# A nanobody at the helix and strand of YggL

The starting design is a 119-residue nanobody that lays its CDR3 along a strand and a neighbouring helix of YggL, a 50S ribosome-binding protein from Shewanella. Every structure and binding outcome here is a computational estimate, and none has been measured.

Target sequence: MKLDKVTTKKRRLRKKLFLGEFQQLGMRIHCQLSCRDLDLVEQLLNDLIDMMHEYKLLICVDAGTDELNALIWPGSSYSSISDTDKQLVLNWLEQRPEVNELNDLGTLDVHHDHF

Starting nanobody: QVQLVESGGGLVQAGGSLRLSCAASGSGYILLERGWYRQAPGKQRELVATITSGGIINYADSVKGRFTISRDNAKNTVYLQMNSLKPEDTAVYYCRHAYLDRGVLVRYWGQGTQVTVSS

In silico complex, binder last:
Amino acid sequence: MKLDKVTTKKRRLRKKLFLGEFQQLGMRIHCQLSCRDLDLVEQLLNDLIDMMHEYKLLICVDAGTDELNALIWPGSSYSSISDTDKQLVLNWLEQRPEVNELNDLGTLDVHHDHF
Amino acid sequence: QVQLVESGGGLVQAGGSLRLSCAASGSGYILLERGWYRQAPGKQRELVATITSGGIINYADSVKGRFTISRDNAKNTVYLQMNSLKPEDTAVYYCRHAYLDRGVLVRYWGQGTQVTVSS
């Protein structure tokens, strides 16, 4: 096997596994919520999902009446979350009346870190 | 739209049994997994039992042989049968559904139901 073949397999594996130059970072957030019931959480989730689609962001969300945790990253391949996208998300959540406390927990590797 | 309604908690003597139910309603999503978690005062929330849409079941070691997760897909309901209860099982029990809604992975928690096991 020649160096080119070894390099191609190594790069191909890095790309397949989202490692090195193919790493994708998302923003991690936590919100405390003041939702009286799950209907309010459901409405927040519906609106959040719509917002994500409008701005071409992807999300994995964990939510109940007392808190919401999310990992948010761009829909474009091999892209990491930008400062512009972070501010858009934080401003949107801060305007929600059901969000009592909003915490930006920093970035997280979308594919390899535990969310 | 998913709605979760938990029931079946309460006060029971050690050695007793309880059955928790979590009924889900709504449509337009793809169910991946259902499960039960619990949180005792001052402790982190921990997995109790899960069942995937394909029927793969997983239990925490502390409840194996005493607890049984099951489902009734026609009623869109997941159950946790809890036998041989111990005071250490005292916690708020949460139902969780993991599903895809318009391509988004959602882990959605119920409001919780208190289980208290007296000695």

Residues are numbered sequentially along each chain, not by an antibody scheme. The nanobody's L105, R107 and W109 make backbone hydrogen bonds with the target's V61 and A63, pairing strand with strand. Beside this pairing, V104 rests against the target's I49 and I59, V106 against V61, and Y108 against the helix residues L38, V41 and L45. The nanobody's R102 forms a salt bridge with the target's D50, while framework residues Q1 and Q3 reach the acidic residues earlier in the helix.

All mutations are in the nanobody. Each variant is compared with its parent, the best design so far, which at first is the starting design.

## CDR3 along the target's strand

The variant carrying R107→K and Y108→G is predicted to bind worse. In the parent, R107 pairs through its backbone with the target's V61 and A63, and Y108 covers L38, V41 and L45. The variant has no reliable pose, so its contacts are unknown. Lysine keeps the charge and backbone groups of arginine, whereas glycine removes a whole ring and loosens the chain. That makes glycine the likelier cause, though the two are not separated here.

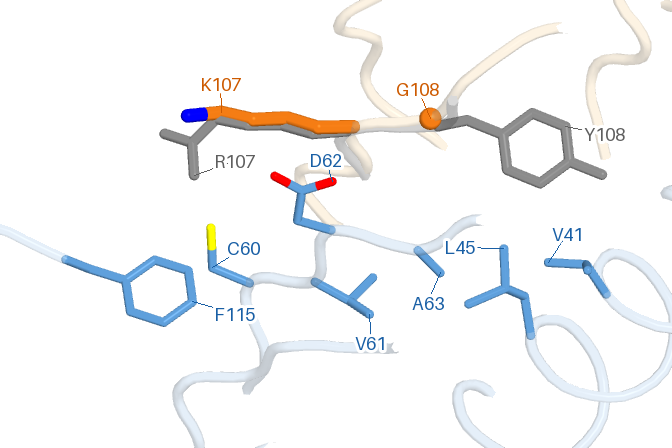
R107→K and Y108→G near the target's V41, L45 and C60 to A63, with old side chains in gray, new ones in orange and target residues in blue. These views use one predicted model apiece and draw its polar contacts as dashes; only those that persist from model to model count as bonds in the text.

Y99→K with V106→D comes out far behind in the prediction. Y99 only grazes the target's L45, while V106 sits against V61. No dependable pose emerges. Both mutations bring charge to a nonpolar neighbourhood, where giving up water would be costly, and either could account for the loss.

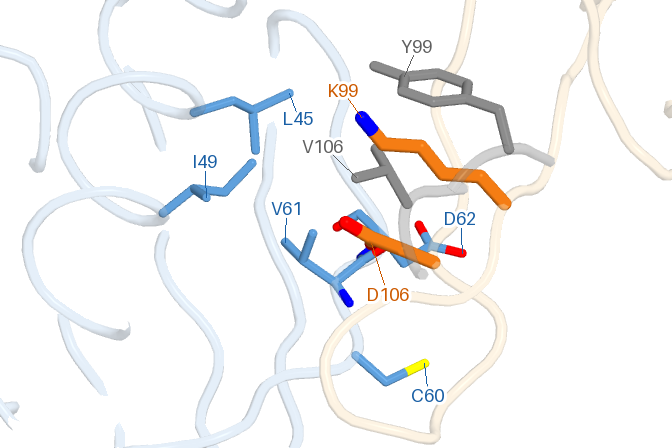
V106→D and Y99→K, laid onto the parent's pose, near the target's L45, I49 and V61.

With Y99→P, D101→P and Y108→P together, predicted binding is far worse. The original residues touch the target's helix at L45, at I49 and around L38 and V41, respectively, and the variant cannot be placed with confidence. Proline restricts the backbone and lacks an amide hydrogen, so these mutations may distort the shape CDR3 needs for strand pairing.

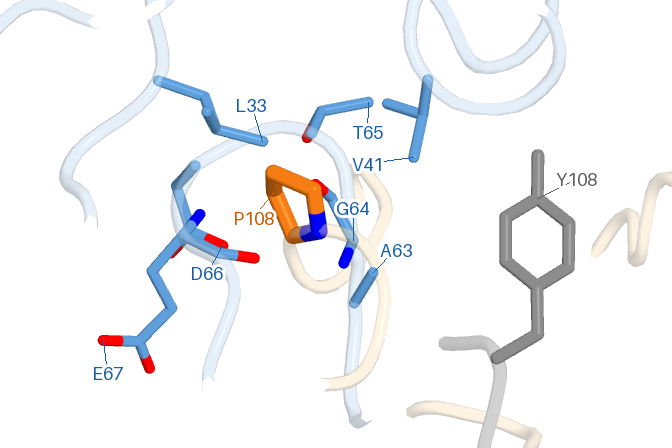
Y108→P, laid onto the parent's pose, near the target's V41, A63 and G64.

V106→T alone is also predicted to bind far worse. Threonine has nearly the shape of valine, with a hydroxyl in place of one methyl group, yet the contact with the target's V61 gives way to an uncertain pose. The inference is that this spot tolerates polarity poorly, even when the size is matched.

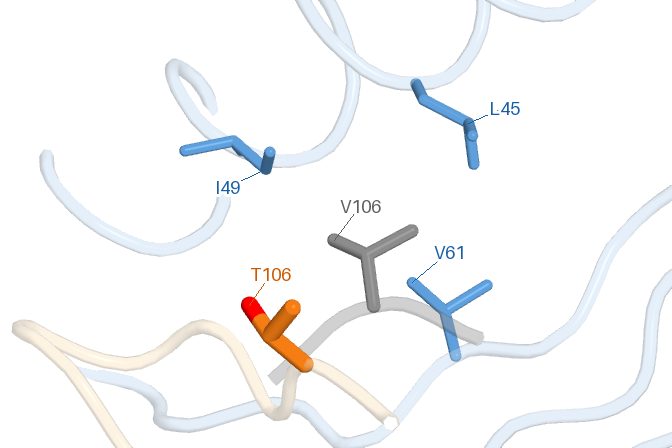
V106→T beside the target's L45, I49 and V61.

Combining Y99→K, L105→Y and V106→M puts the variant far behind in the prediction. The parent's L105 leans on the target's C60 and bonds to the backbone of V61, next to the V106 contact. Again the modelling settles on no clear arrangement. Methionine is nonpolar but longer and more flexible than valine, so shape may matter at 106, although the other mutations prevent a firm conclusion.

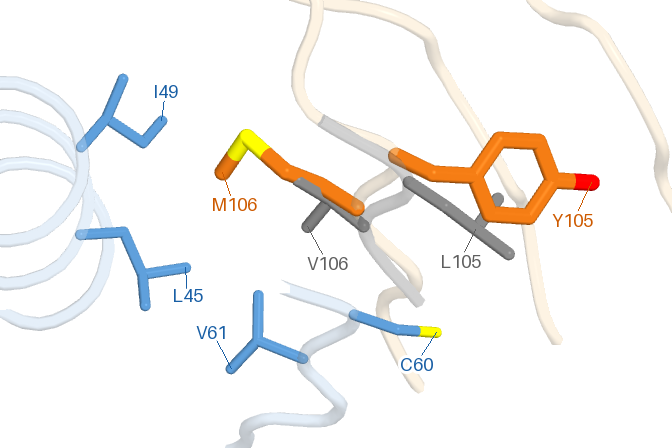
L105→Y and V106→M near the target's L45, I49, C60 and V61.

## Nonpolar surfaces of the helix and strand

Y108→R is predicted to bind worse. Tyrosine lies across the target's L38, V41 and L45 and hydrogen-bonds to the backbone of L38, while the arginine variant has no trustworthy pose. The target's acidic E42 is nearby, but a charged side chain seems a poor match for the nonpolar patch itself.

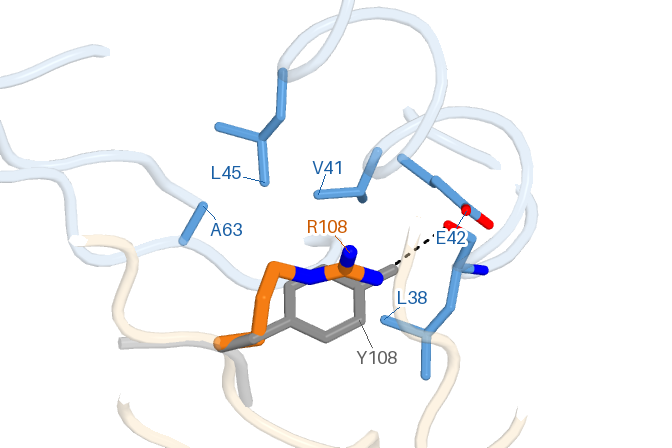
Y108→R among the target's L38, V41, E42, L45 and A63.

The prediction places V104→F, L105→M and V106→A far behind the parent. These positions originally meet the target's I49 and I59, C60, and V61, respectively, and their new placement is unresolved. All the replacements are nonpolar, so hydrophobicity alone appears insufficient. Phenylalanine might crowd its site or alanine might leave a gap.

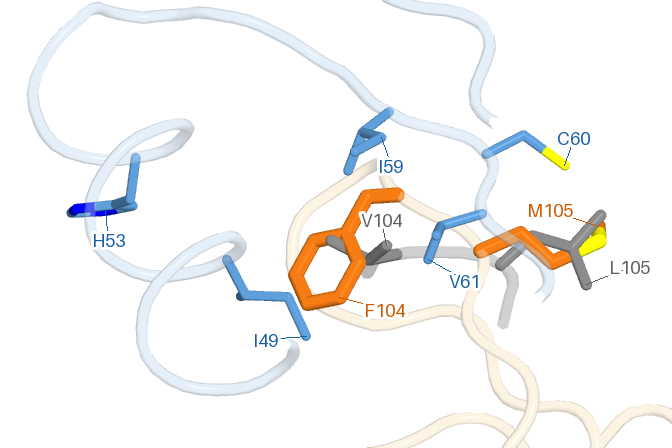
V104→F and L105→M near the target's I49, H53 and I59 to V61.

Y108→F comes out ahead in the prediction and becomes the parent. Removing the hydroxyl gives up the hydrogen bond to the target's L38 backbone, but the ring still covers L38, V41 and L45 and now touches E42 too. The nonpolar ring seems to be the useful part. A partly buried hydroxyl can cost more in lost solvation than its hydrogen bond repays.

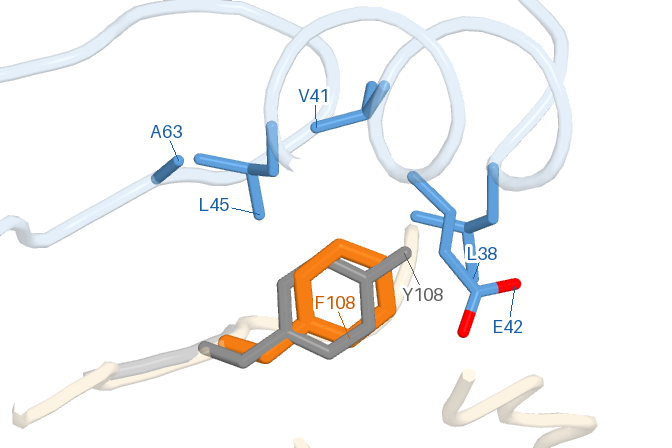
Y108→F against the target's L38, V41, E42, L45 and A63.

## The CDR3 turn and residues behind the interface

D101→N with R107→K leaves predicted binding about level, and the parent stays. N101 keeps the contact with the target's I49 and adds a hydrogen bond to N46, while the nanobody's R102 shifts its own N46 bond to that residue's backbone. K107 preserves the pairing with V61 and A63 and the contact with D62, as expected when the hydrogen bonds come from the main chain. This supports glycine as the cause of the earlier loss with R107→K and Y108→G.

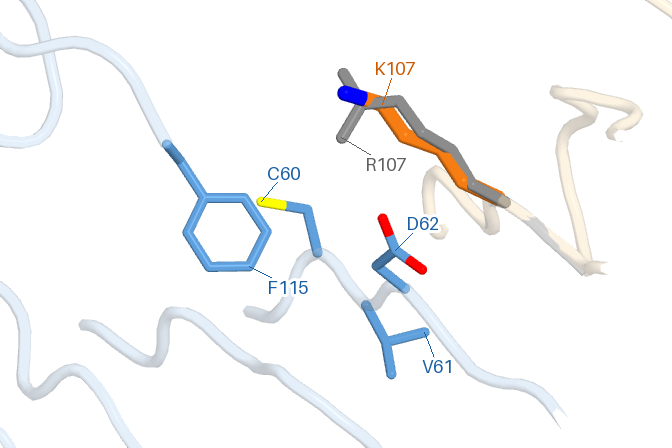
R107→K beside the target's C60, V61, D62 and F115.

Y99→N is predicted to bind far worse. Neither the tyrosine in this parent nor the asparagine has a steady contact with the target. Elsewhere, the nanobody's R96 gains a salt bridge with the target's D62, R102 loses its packing against H53, and Q111 leaves L38. These shifts do not readily explain so large a drop. Y99 may support the shape of CDR3, which would also fit the losses in variants with lysine or proline here.

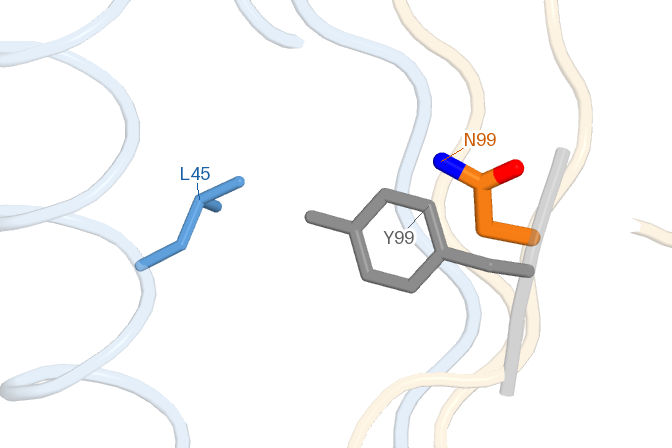
Y99→N near the target's L45.

For D101→N with L105→E, the prediction is essentially unchanged, so neither is kept. N101 again touches the target's I49 and bonds to N46. E105 gives up the contact with C60 but keeps the backbone bond to V61, suggesting that the main chain matters most here. Elsewhere, the nanobody's Q1, L4 and Y29 gain contacts with the target's D39, L38 and E42. Against that, F108 slips off L38, and R102 loses its N46 hydrogen bond and its packing against H53.

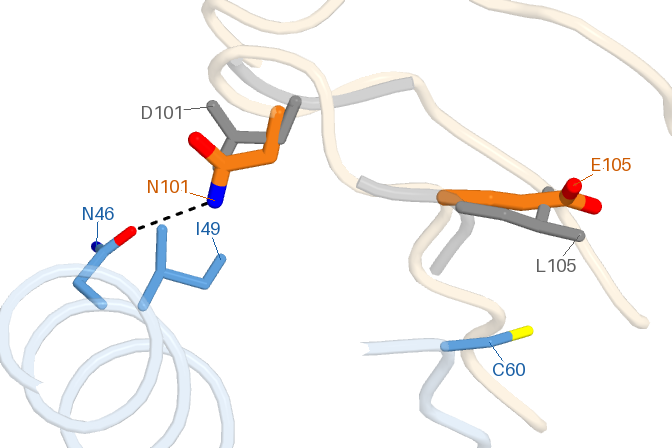
L105→E and D101→N near the target's N46, I49 and C60.

R34→Q in CDR1, together with R96→H at the base of CDR3, is predicted to bind better, and this variant becomes the parent. Neither position has a steady target contact before or after, so the contacts do not explain the gain. Replacing the arginines might ease repulsion within the nanobody or help CDR3 settle, but neither mutation can be credited alone.

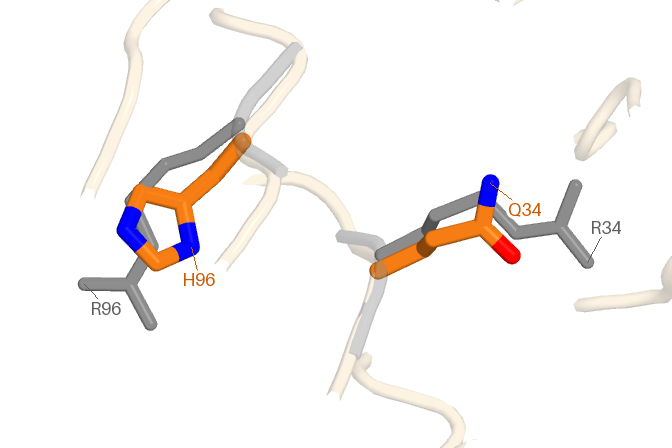
R96→H and R34→Q, with no target residue close enough to be drawn.

D101→Y with R102→S falls behind in the prediction. The parent's R102 bridges to the target's D50, hydrogen-bonds to N46 and H53, and lies along I49. Serine only brushes I49, and Y101 makes only glancing contact with N46 and I49. A new salt bridge from the nanobody's R107 to the target's D62 does not make up the difference. The likely cost is the loss of arginine's reach and charge, though the tyrosine may contribute.

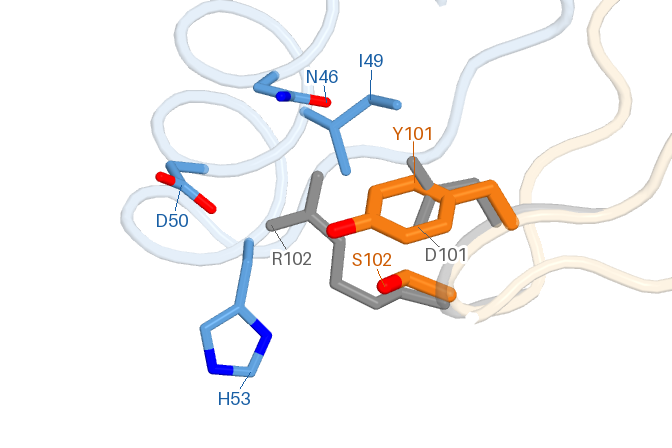
R102→S and D101→Y near the target's N46, I49, D50 and H53.

## Across the CDR3 contact face

A variant with V104→F, L105→M and F108→Y is predicted to bind far worse. The parent's contacts here span the target's I49, I59, C60 and the patch from L38 to L45, and no convincing pose replaces them. Restoring tyrosine undoes an earlier gain, but the starting design did adopt a pose with it. Suspicion therefore falls on V104→F and L105→M, shared with another heavy loss. Since 105 accepts glutamate, crowding at 104 is the more plausible explanation.

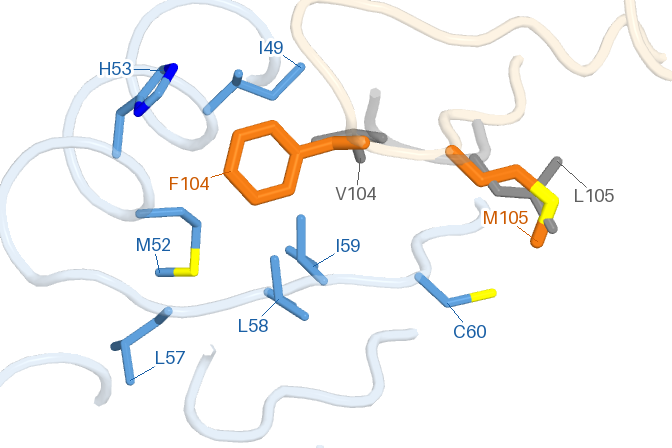
V104→F and L105→M near the target's I49, M52, H53, I59 and C60.

R102→P, V104→R and F108→G together land far behind in the prediction. They remove the arginine that pairs with the target's D50, put a charge where valine meets I49 and I59, and strip away the ring covering L38, V41 and L45. The resulting pose is uncertain, and any of these changes could be responsible.

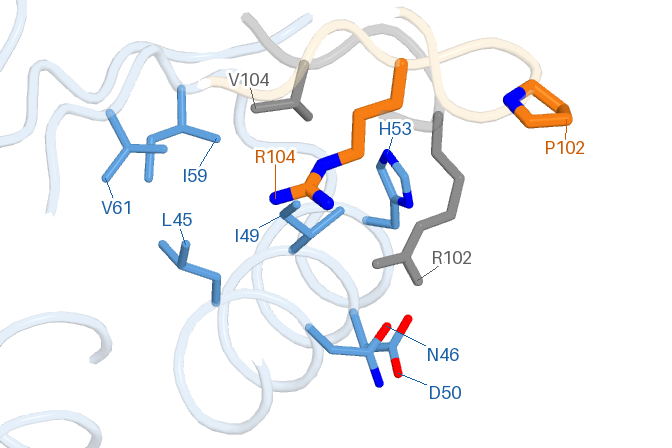
R102→P and V104→R, laid onto the parent's pose, near the target's N46, I49, D50, H53 and I59.

D101→I, L105→K and F108→L together come out ahead in the prediction and are kept. I101 stays against the target's I49, now offering a nonpolar partner and removing a negative charge from near an acidic helix. K105 lets go of C60 but retains the backbone bond to V61. L108 trades the ring's helix contacts for one with A63.

Elsewhere, the nanobody's Y29 gains packing and a hydrogen bond with the target's E42, and its framework R45 forms a salt bridge with E67. Packing is lost between Q3 and the target's E42, R102 and H53, and V106 and V61. The interface appears to resettle as a whole, and no single mutation can take the credit.

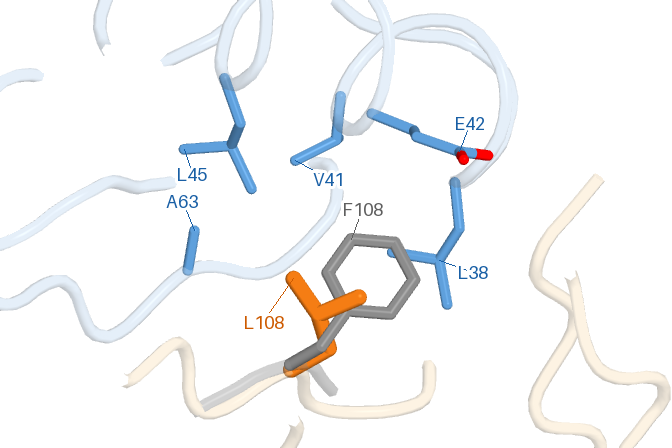
F108→L near the target's L38, V41, E42, L45 and A63.

## What YggL asks of a binder

The best design overall carries R34→Q, R96→H, D101→I, L105→K and Y108→L relative to the start. It is predicted to bind far better than the starting design, with moderate confidence in the modelled interface.

Final nanobody: QVQLVESGGGLVQAGGSLRLSCAASGSGYILLEQGWYRQAPGKQRELVATITSGGIINYADSVKGRFTISRDNAKNTVYLQMNSLKPEDTAVYYCHHAYLIRGVKVRLWGQGTQVTVSS

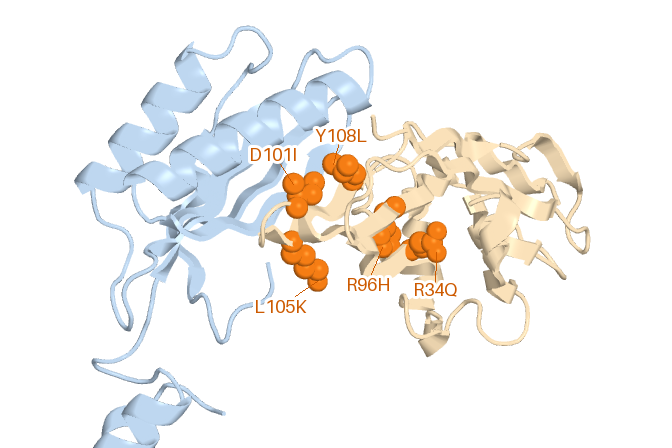
The final complex, with the target in pale blue, the nanobody in pale orange and side chains that differ from the start as orange spheres.

The predictions favor a CDR3 that pairs with the target's V61 and A63 through the backbones of 105 and 107, continued by framework W109. The side chains at 105 and 107 have some freedom: lysine is tolerated at both, and glutamate at 105.

Toward the helix, they favor a compact valine at 104 against the target's I49 and I59, and a nonpolar residue at 108, either phenylalanine or, in the final combination, leucine. V106 and Y99 are best preserved, since every variant that changes them falls far behind, even though neither holds a steady target contact in the final model. Around this core, the favored design sets I101 against the target's I49 and meets the acidic D50, E42 and E67 with the nanobody's R102, Y29 and R45. It also carries Q34 and H96, whose joint benefit is unexplained.

The predictions argue against polarity at 106, a small polar residue at 99 and arginine at 108. With less certainty, because these changes appear only in combinations, they also disfavor glycine at 108, bulk or charge at 104, loss of R102, and prolines in CDR3.